# Side-chain swaps in a minibinder against a UspA domain

The target was a UspA domain-containing protein from Betaproteobacteria, a member of the universal stress protein family.

Target sequence: MFKHLLVPVDGTELSEKAAQTAIDLAAKLGAALTAFVAEPMPPLPNMGSSPAVYKRDADAHMARTEQHARQVLARIGERAAEVGVKYQGKFLRTDAIDQAIVDAAKEFDCDLIVMATHGRGVFGELLFGSHTKNVLSRCKVPVLVLH

The 64-residue minibinder began as: SLREKYNALPDDSKQVVDIMADFILEGKKKGETFTLYAIPKGKDDILDIIKELLDPESALELKQ

Structure prediction before any mutation:
């Protein structure tokens, strides 16, 4: 048990803390680590937009956000390598981020998800933790939440 | 009891529990707290033991 950890990340300080926690735990367990970034789809074109201009702008947006995600995943990979943790970084573009996290845990045979939340609340419906809450409600894989 | 649940585990499962106990205690020293969310799988499940370890006093007791 706990042979392959999944850590969802988005480049924020909170998600980077979750990634470092996951690296530290994986090193102690001798487990592998997958970091996972999901970015939303580009906005739909508005009325009157040139198809060519929209496509160019959407392509530039997707390239920029994917490059940022790959830089985040590379930083985590460097930290994982420093402590000898087997690592892979995964990127997906989707508007259904919570479902993508659940599906990634299944696809990569992860047996623990590591996430951070903003507050003290376990299910902070009034406070925060929307992704954590949605993953908890849909997932059969244990979720370790850092507060 | 937590000790009885621990003693009933296979050796590789005991190793995981020991690692988690150390990790939880180290995190407490840094002001970090954890919650484990899982679907219950039955009595004496390693997950139930780890949930109890999220209380640092229980983690210290087990390490004795």
């Amino acid at each position: 048990m706990f042979k392959h950890l999944l850590v969802p990340v988005d480049g924020t300080e909170l998600s980077e803390k979750a990634a470092q926690t996951a690296i530290d735990l994986a090193a102690k367990l001798g487990a592998a680590l997958t970091a996972f970034v999901a970015e939303p789809m580009p906005p739909l074109p508005n009325m009157g937009s040139s198809p060519a201009v929209y496509k160019r702008d959407a392509d530039a947006h997707m390239a920029r956000t994917e490059q940022h995600a790959r830089q985040v995943l590379a930083r985590i990979g460097e930290r994982a390598a420093e402590v000898g943790v087997k690592y892979q970084g995964k990127f997906l573009r989707t508007d259904a981020i919570d479902q993508a996290i659940v599906d990634a845990a299944k696809e990569f045979d992860c047996d623990l998800i590591v996430m951070a939340t903003h507050g003290r609340g376990v299910f902070g419906e009034l406070l925060f933790g929307s992704h954590t809450k949605n993953v908890l409600s849909r997932c059969k894989v244990p979720v370790l939440v850092l507060h | 009891s937590l000790r009885e649940k621990y003693n009933a585990l296979p050796d590789d499962s005991k190793q995981v529990v020991d690692i988690m106990a150390d990790f939880i205690l180290e995190g407490k020293k840094k002001g970090e707290t954890f919650t484990l969310y899982a679907i219950p799988k039955g009595k004496d499940d390693i997950l139930d033991i780890i949930k109890e370890l999220l209380d640092p006093e229980s983690a210290l007791e087990l390490k004795q």

The site included the target's N-terminal M1 and F2, a helix face running from T21 to L29, and a C-terminal stretch from K140 to H147 containing a strand. All structures and binding changes here were computed by a model, with nothing measured experimentally.

Each variant was made from the parent, meaning the best design so far. Swapped residues always belong to the binder.

## 1. F23->W + T33->I

F23, in the binder's second helix, lay against target T21, D24, L25 and K28, while loop residue T33 shared a backbone hydrogen bond with target H147. The variant ranked about level with the parent, which was kept.

Tryptophan traded target D24 for L144, and isoleucine kept the backbone bond while adding packing against H147. Lost contacts at binder E32 may have offset these gains.

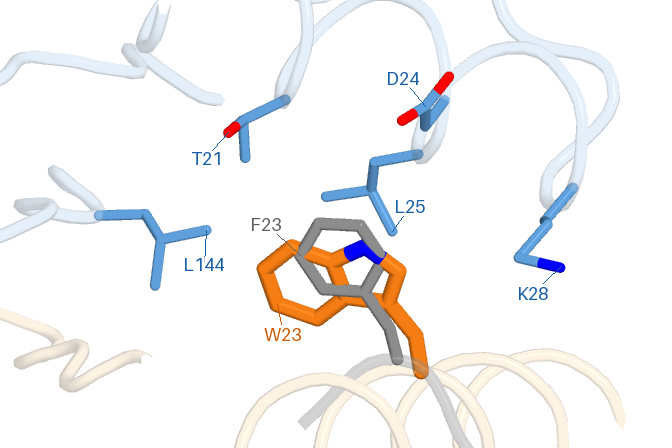
F23->W beside target T21, D24, L25, K28 and L144, with the old side chain gray, the new one orange and target residues blue. In every panel, a dashed line is a polar contact in that particular model; the text counts only contacts that most of the models share.

## 2. E32->K + I46->L

Loop residue E32 touched target K17 and L146, and I46, in the third helix, touched target M1. Computed binding hardly moved, and neither swap was kept.

Lysine retained only L146, and leucine merely grazed M1, suggesting that the diminished contacts contributed little.

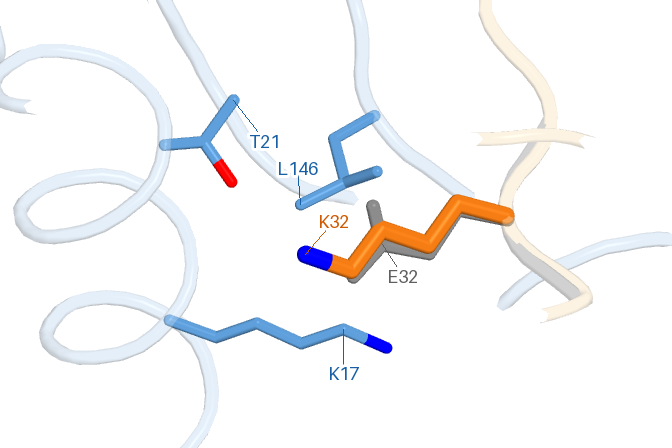
E32->K with target K17, T21 and L146.

## 3. I19->V + E32->P

I19, in the second helix, rested on target K28 and L29, and E32 on target K17 and L146. This variant was predicted to bind worse.

Valine preserved both contacts, but proline lost L146, and binder T35 stopped packing against target H147. Proline's restricted backbone may have disturbed the approach to the binder's strand.

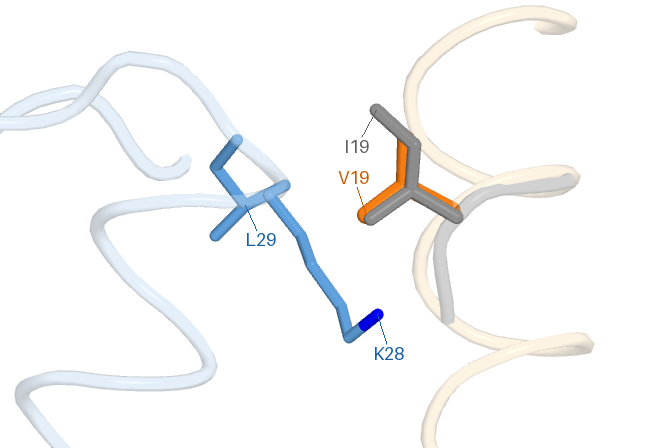
I19->V with target K28 and L29.

## 4. E26->K + L47->R

E26, in the second helix, formed a salt bridge with target K28, while L47, in the third, sat against target M1, F2 and P142. Computed binding went down.

The new lysine put a positive charge beside target K28, and arginine lost F2. Either charge repulsion or poorer hydrophobic packing could explain the drop.

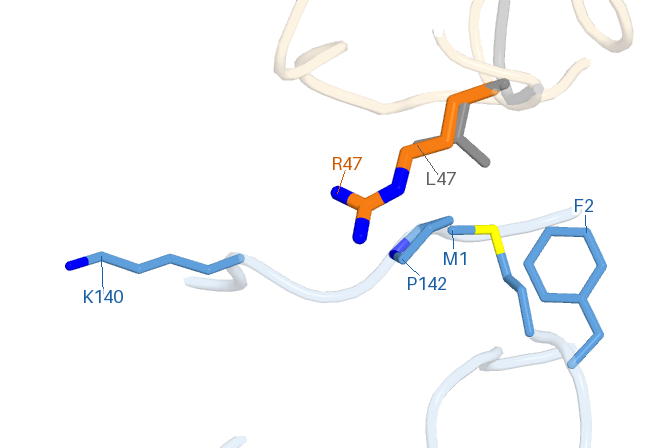
L47->R with target M1, F2, K140 and P142.

## 5. M20->Y + T35->L

M20, in the second helix, touched target F2 and L25. Strand residue T35 paired with the backbone of target V145 and both touched and hydrogen-bonded to target H147. The variant ranked worse.

Tyrosine additionally reached target L29. Leucine kept the backbone pairing but, having no hydroxyl, lost the hydrogen bond to H147. That was a plausible cost, although tyrosine's bulk could also have mattered.

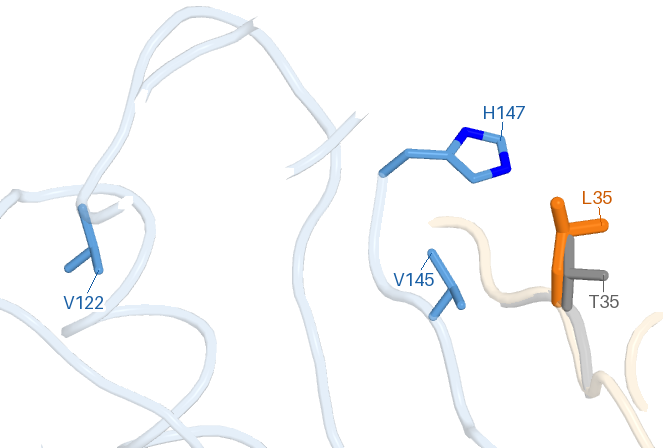
T35->L with target V122, V145 and H147.

## 6. F23->I + F34->Q

F23 covered the target helix, and strand residue F34 bridged target T21, L144 and L146. By the model, this variant was far less likely to bind.

Both replacements lost T21, and glutamine also lost L144. Removing two aromatic rings, one for a polar amide, probably weakened the packing between the target's helix and strand.

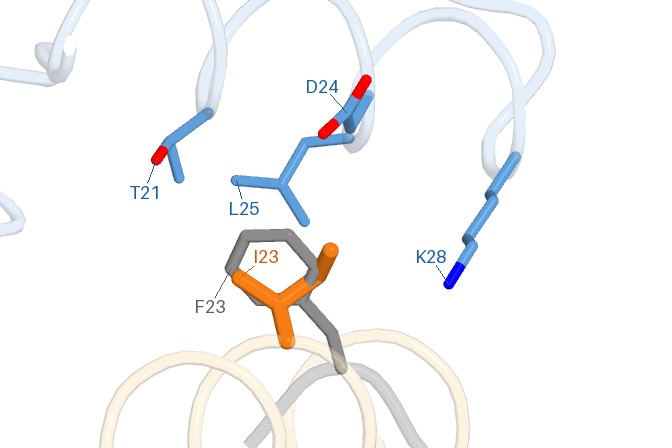
F23->I with target T21, D24, L25 and K28.

## 7. M20->R + F23->L

M20 and F23 both met target L25, with M20 also reaching target F2. Computed binding fell sharply.

The model could not place the binder reliably, so no new contacts could be read. Arginine's charge may have been unwelcome on this nonpolar surface, but its effect could not be separated from leucine's.

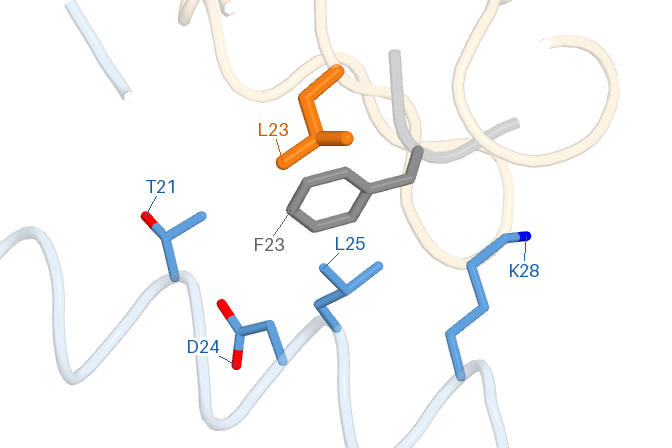
F23->L with target T21, D24, L25 and K28.

## 8. I19->V + F23->K

I19 touched target K28 and L29, next to F23's contacts with target T21, D24, L25 and K28. The ranking was essentially unchanged, so the parent stayed.

Valine again held its contacts. Lysine lay along T21 and L25 and formed a salt bridge with D24, perhaps compensating for the missing ring. Valine's apparent tolerance here made proline the likelier problem in variant 3.

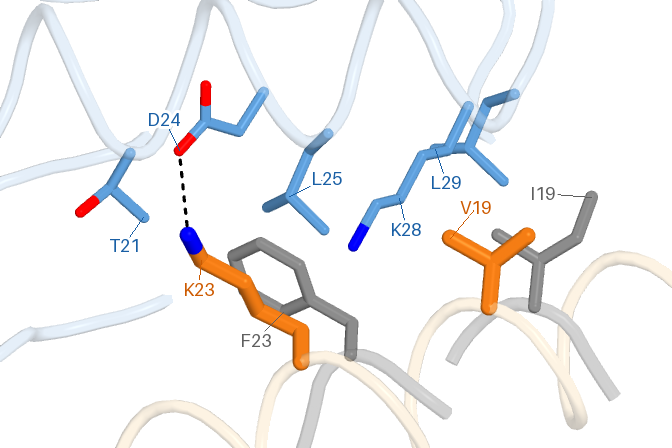
F23->K + I19->V with target T21, D24, L25, K28 and L29.

## 9. M20->Q + L36->I

M20 contacted target F2 and L25, and strand residue L36 contacted target L144. This variant ranked far worse.

No dependable binding arrangement emerged. As in variant 7, a polar side chain had replaced M20, suggesting a need for hydrophobicity there, though isoleucine's different branching may have contributed.

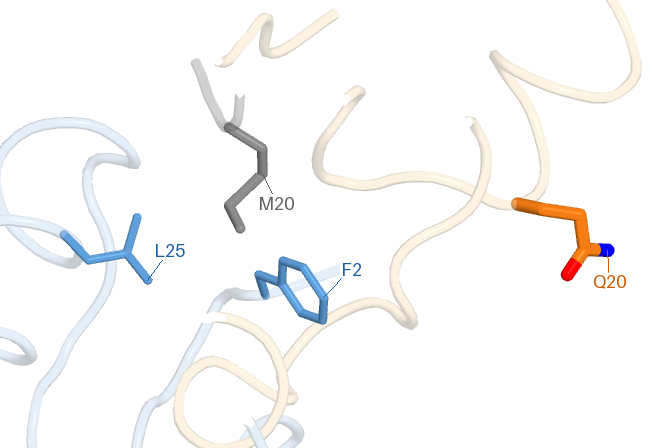
M20->Q, overlaid on the parent's pose, with target F2 and L25.

## 10. I19->Y + K51->D

I19 lay on target K28 and L29, whereas K51, in the third helix, had no consistent target contact. The variant was predicted to bind better and became the parent.

Tyrosine touched the same two residues, and aspartate stayed off the interface. Target D24 gained a salt bridge with binder K30 and lost contact with binder F23. The ring may have covered its partners more fully, but an indirect effect of the charge reversal was also possible.

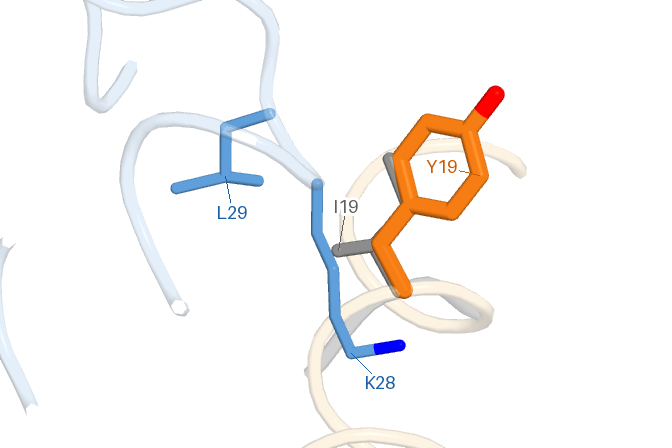
I19->Y with target K28 and L29.

## 11. E26->Y + T35->Y

E26 supplied the salt bridge to target K28, and T35 the hydrogen bonds to target V145 and H147. The model rated this variant much less likely to bind.

Its placement was too uncertain to reveal contacts. Tyrosine could not supply glutamate's charge and may have been too large for threonine's place.

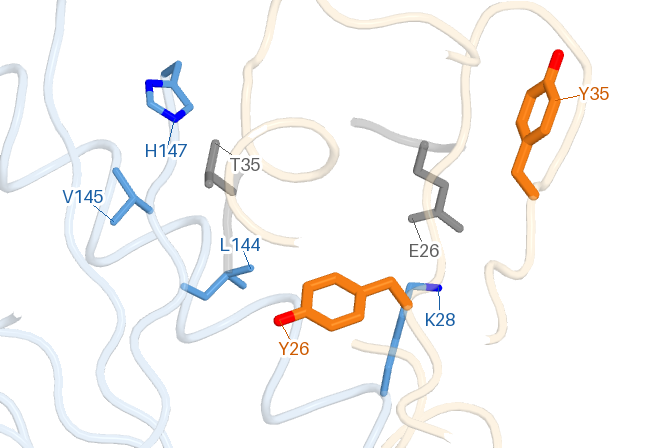
T35->Y + E26->Y, overlaid on the parent's pose, with target K28, L144, V145 and H147.

## 12. E32->R + L36->N

In this parent, E32 touched target K17 and L146 and formed a salt bridge with K17, while L36 met target L144. Computed binding dropped steeply.

Arginine kept L146 and hydrogen-bonded to target T21. Asparagine left L144 and only brushed target P142 and V143. Since variant 2 had tolerated a positive charge at binder position 32, losing leucine's hydrophobic contact was the likelier cause.

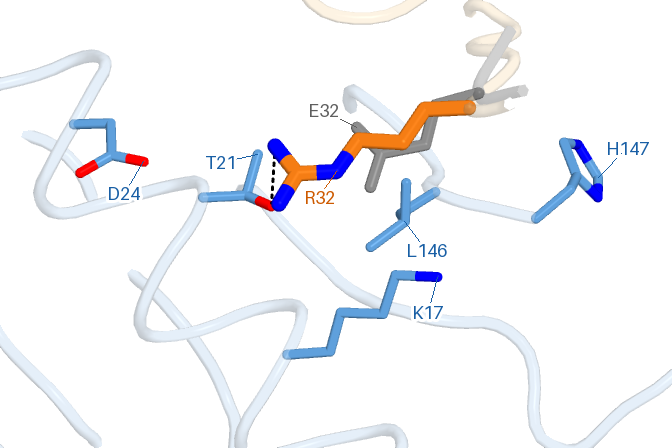
E32->R with target K17, T21, D24, L146 and H147.

## 13. D22->Q + T33->H

D22, in the second helix, just grazed target K28, and T33 made its backbone bond to target H147. The variant ranked far below the parent.

Both replacements kept those interactions. Binder K30 lost its salt bridge to target D24, and binder E32 its packing against target K17, but the contacts did not clearly explain so large a fall.

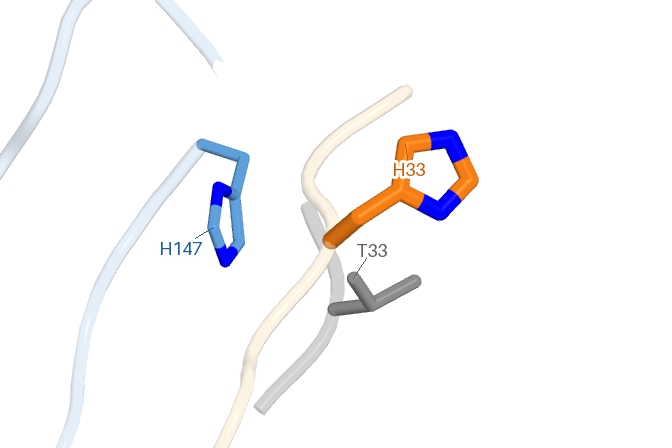
T33->H with target H147.

## 14. E32->L + L36->F

E32 lay against target K17 and L146, and L36 against target L144. This variant was predicted to bind much worse.

The new leucine lost L146 and the salt bridge to K17. Phenylalanine added target F2 and P142, yet binder F34 lost target T21. The larger ring may have displaced its neighbors, so that reaching more residues did not mean fitting better.

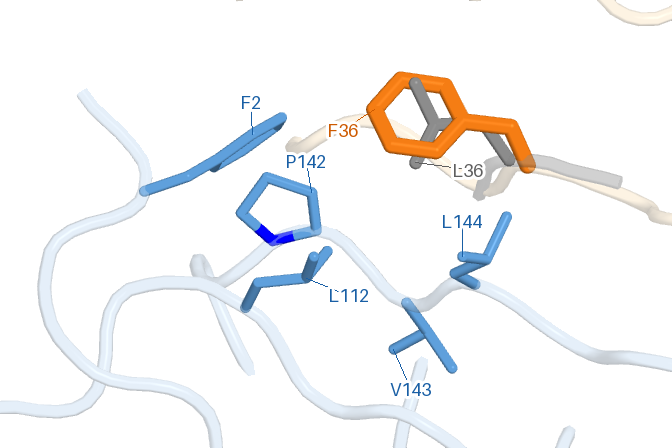
L36->F with target F2, L112, P142, V143 and L144.

## 15. I46->F + L53->V

In the third helix, I46 touched target M1, while L53 had no lasting target contact. Computed binding went up, making this the new parent.

Phenylalanine reached both M1 and F2 of the target, and valine remained off the interface. Elsewhere, binder Y37 gained target F128, binder L54 gained target L144, and binder F23 regained target D24. The benefit could have come from the ring or from the helix settling differently around valine.

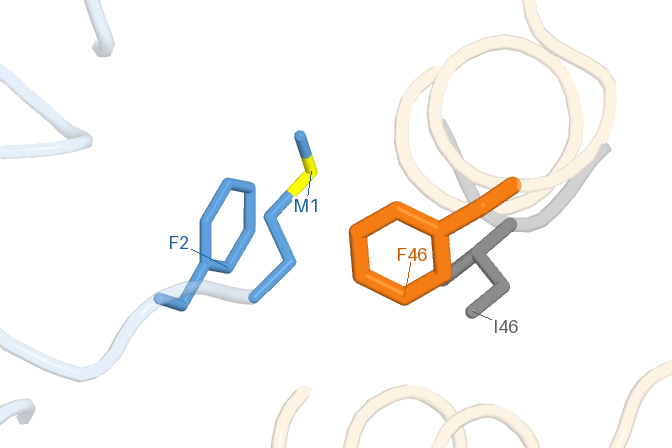
I46->F with target M1 and F2.

## 16. D12->G + F46->I

D12, in the second helix, had no regular target partner, and F46 covered target M1 and F2. The variant ranked about the same, and the parent was retained.

Isoleucine touched only M1. Losing F2 at no evident cost suggested that L53->V had mattered in variant 15, although the accompanying glycine prevented a clean comparison.

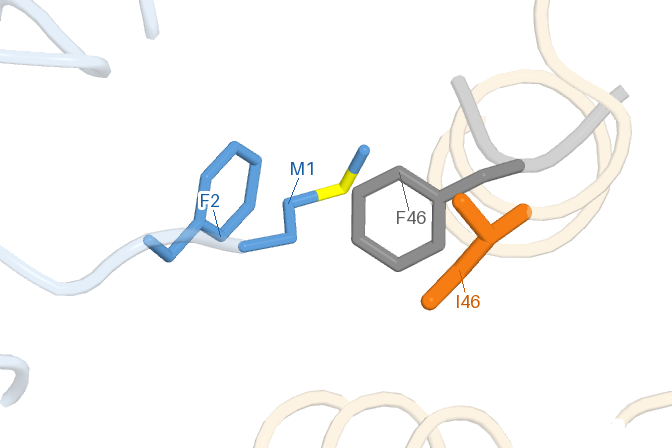
F46->I with target M1 and F2.

## 17. T33->I + I49->R

T33 bonded to the backbone of target H147, while I49, in the third helix, made no persistent target contact. By the model, the variant was less likely to bind.

Isoleucine kept the bond and added packing against H147, and arginine skimmed target L136, C139, K140 and V141. The binder shifted, with its Y19 leaving target K28 and reaching target M1. A long, charged side chain at position 49 may have prompted that movement.

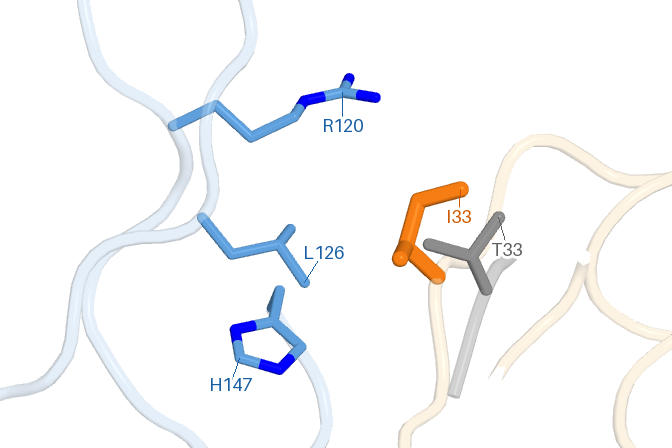
T33->I with target R120, L126 and H147.

## 18. D12->G + T33->I

D12 had no stable contact with the target, and T33 held the backbone bond to target H147. Computed binding stayed level, and neither swap was adopted.

Isoleucine again kept the bond and leaned on H147. Having appeared in two neutral variants, it left I49->R as the probable cause of variant 17's decline.

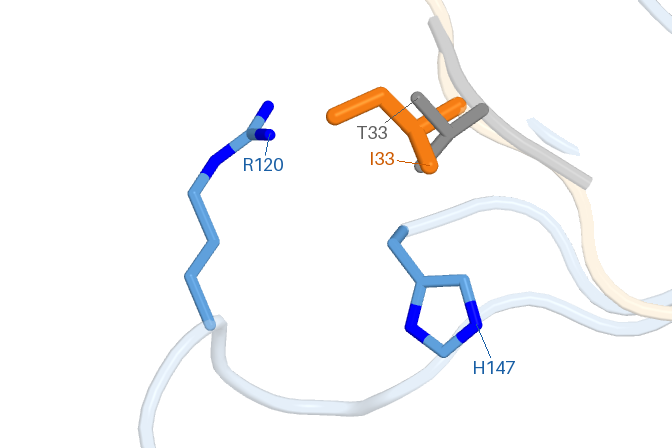
T33->I with target R120 and H147.

## The final design

Variant 15 was the best overall, carrying I19->Y + I46->F + K51->D + L53->V. It ranked far better than the starting design, and its interface was predicted with confidence.

Final sequence: SLREKYNALPDDSKQVVDYMADFILEGKKKGETFTLYAIPKGKDDFLDIIDEVLDPESALELKQ

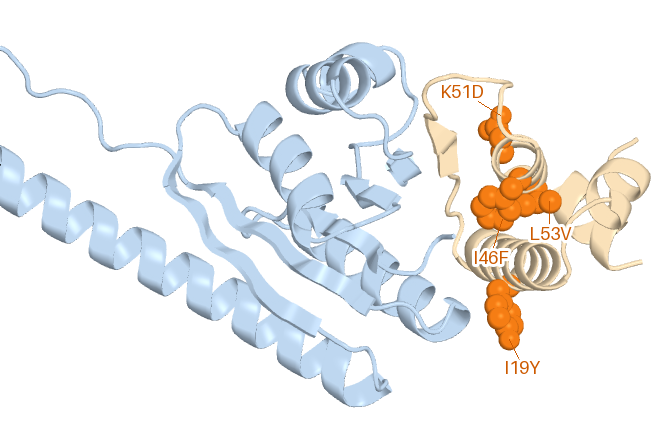
The final complex, with the target pale blue, the binder pale orange and side chains that differ from the start as orange spheres.

## What this target wants from a binder

The predictions favored a binder strand paired with the backbone of target V143, V145 and H147, flanked by hydrophobic packing. Along that strand, the best design kept aromatic F34 and Y37, small hydrogen-bonding T35, and leucine at 36.

On the binder's second helix, the predictions favored nonpolar M20 against target F2 and L25, acidic E26 opposite target K28, and possibly tyrosine at 19. Position 23 accepted an aromatic ring or a lysine reaching target D24. On the third helix, hydrophobic residues at 46, 47 and 50 covered the target's N-terminus, with either phenylalanine or isoleucine serving at 46.

Because the swaps came in pairs, individual warnings remain inferences. The predictions argued against polar residues at binder positions 20, 34 and 36, extra bulk at 35 or 36, proline at 32, positive charge at 26, 47 or 49, and the combination D22->Q + T33->H.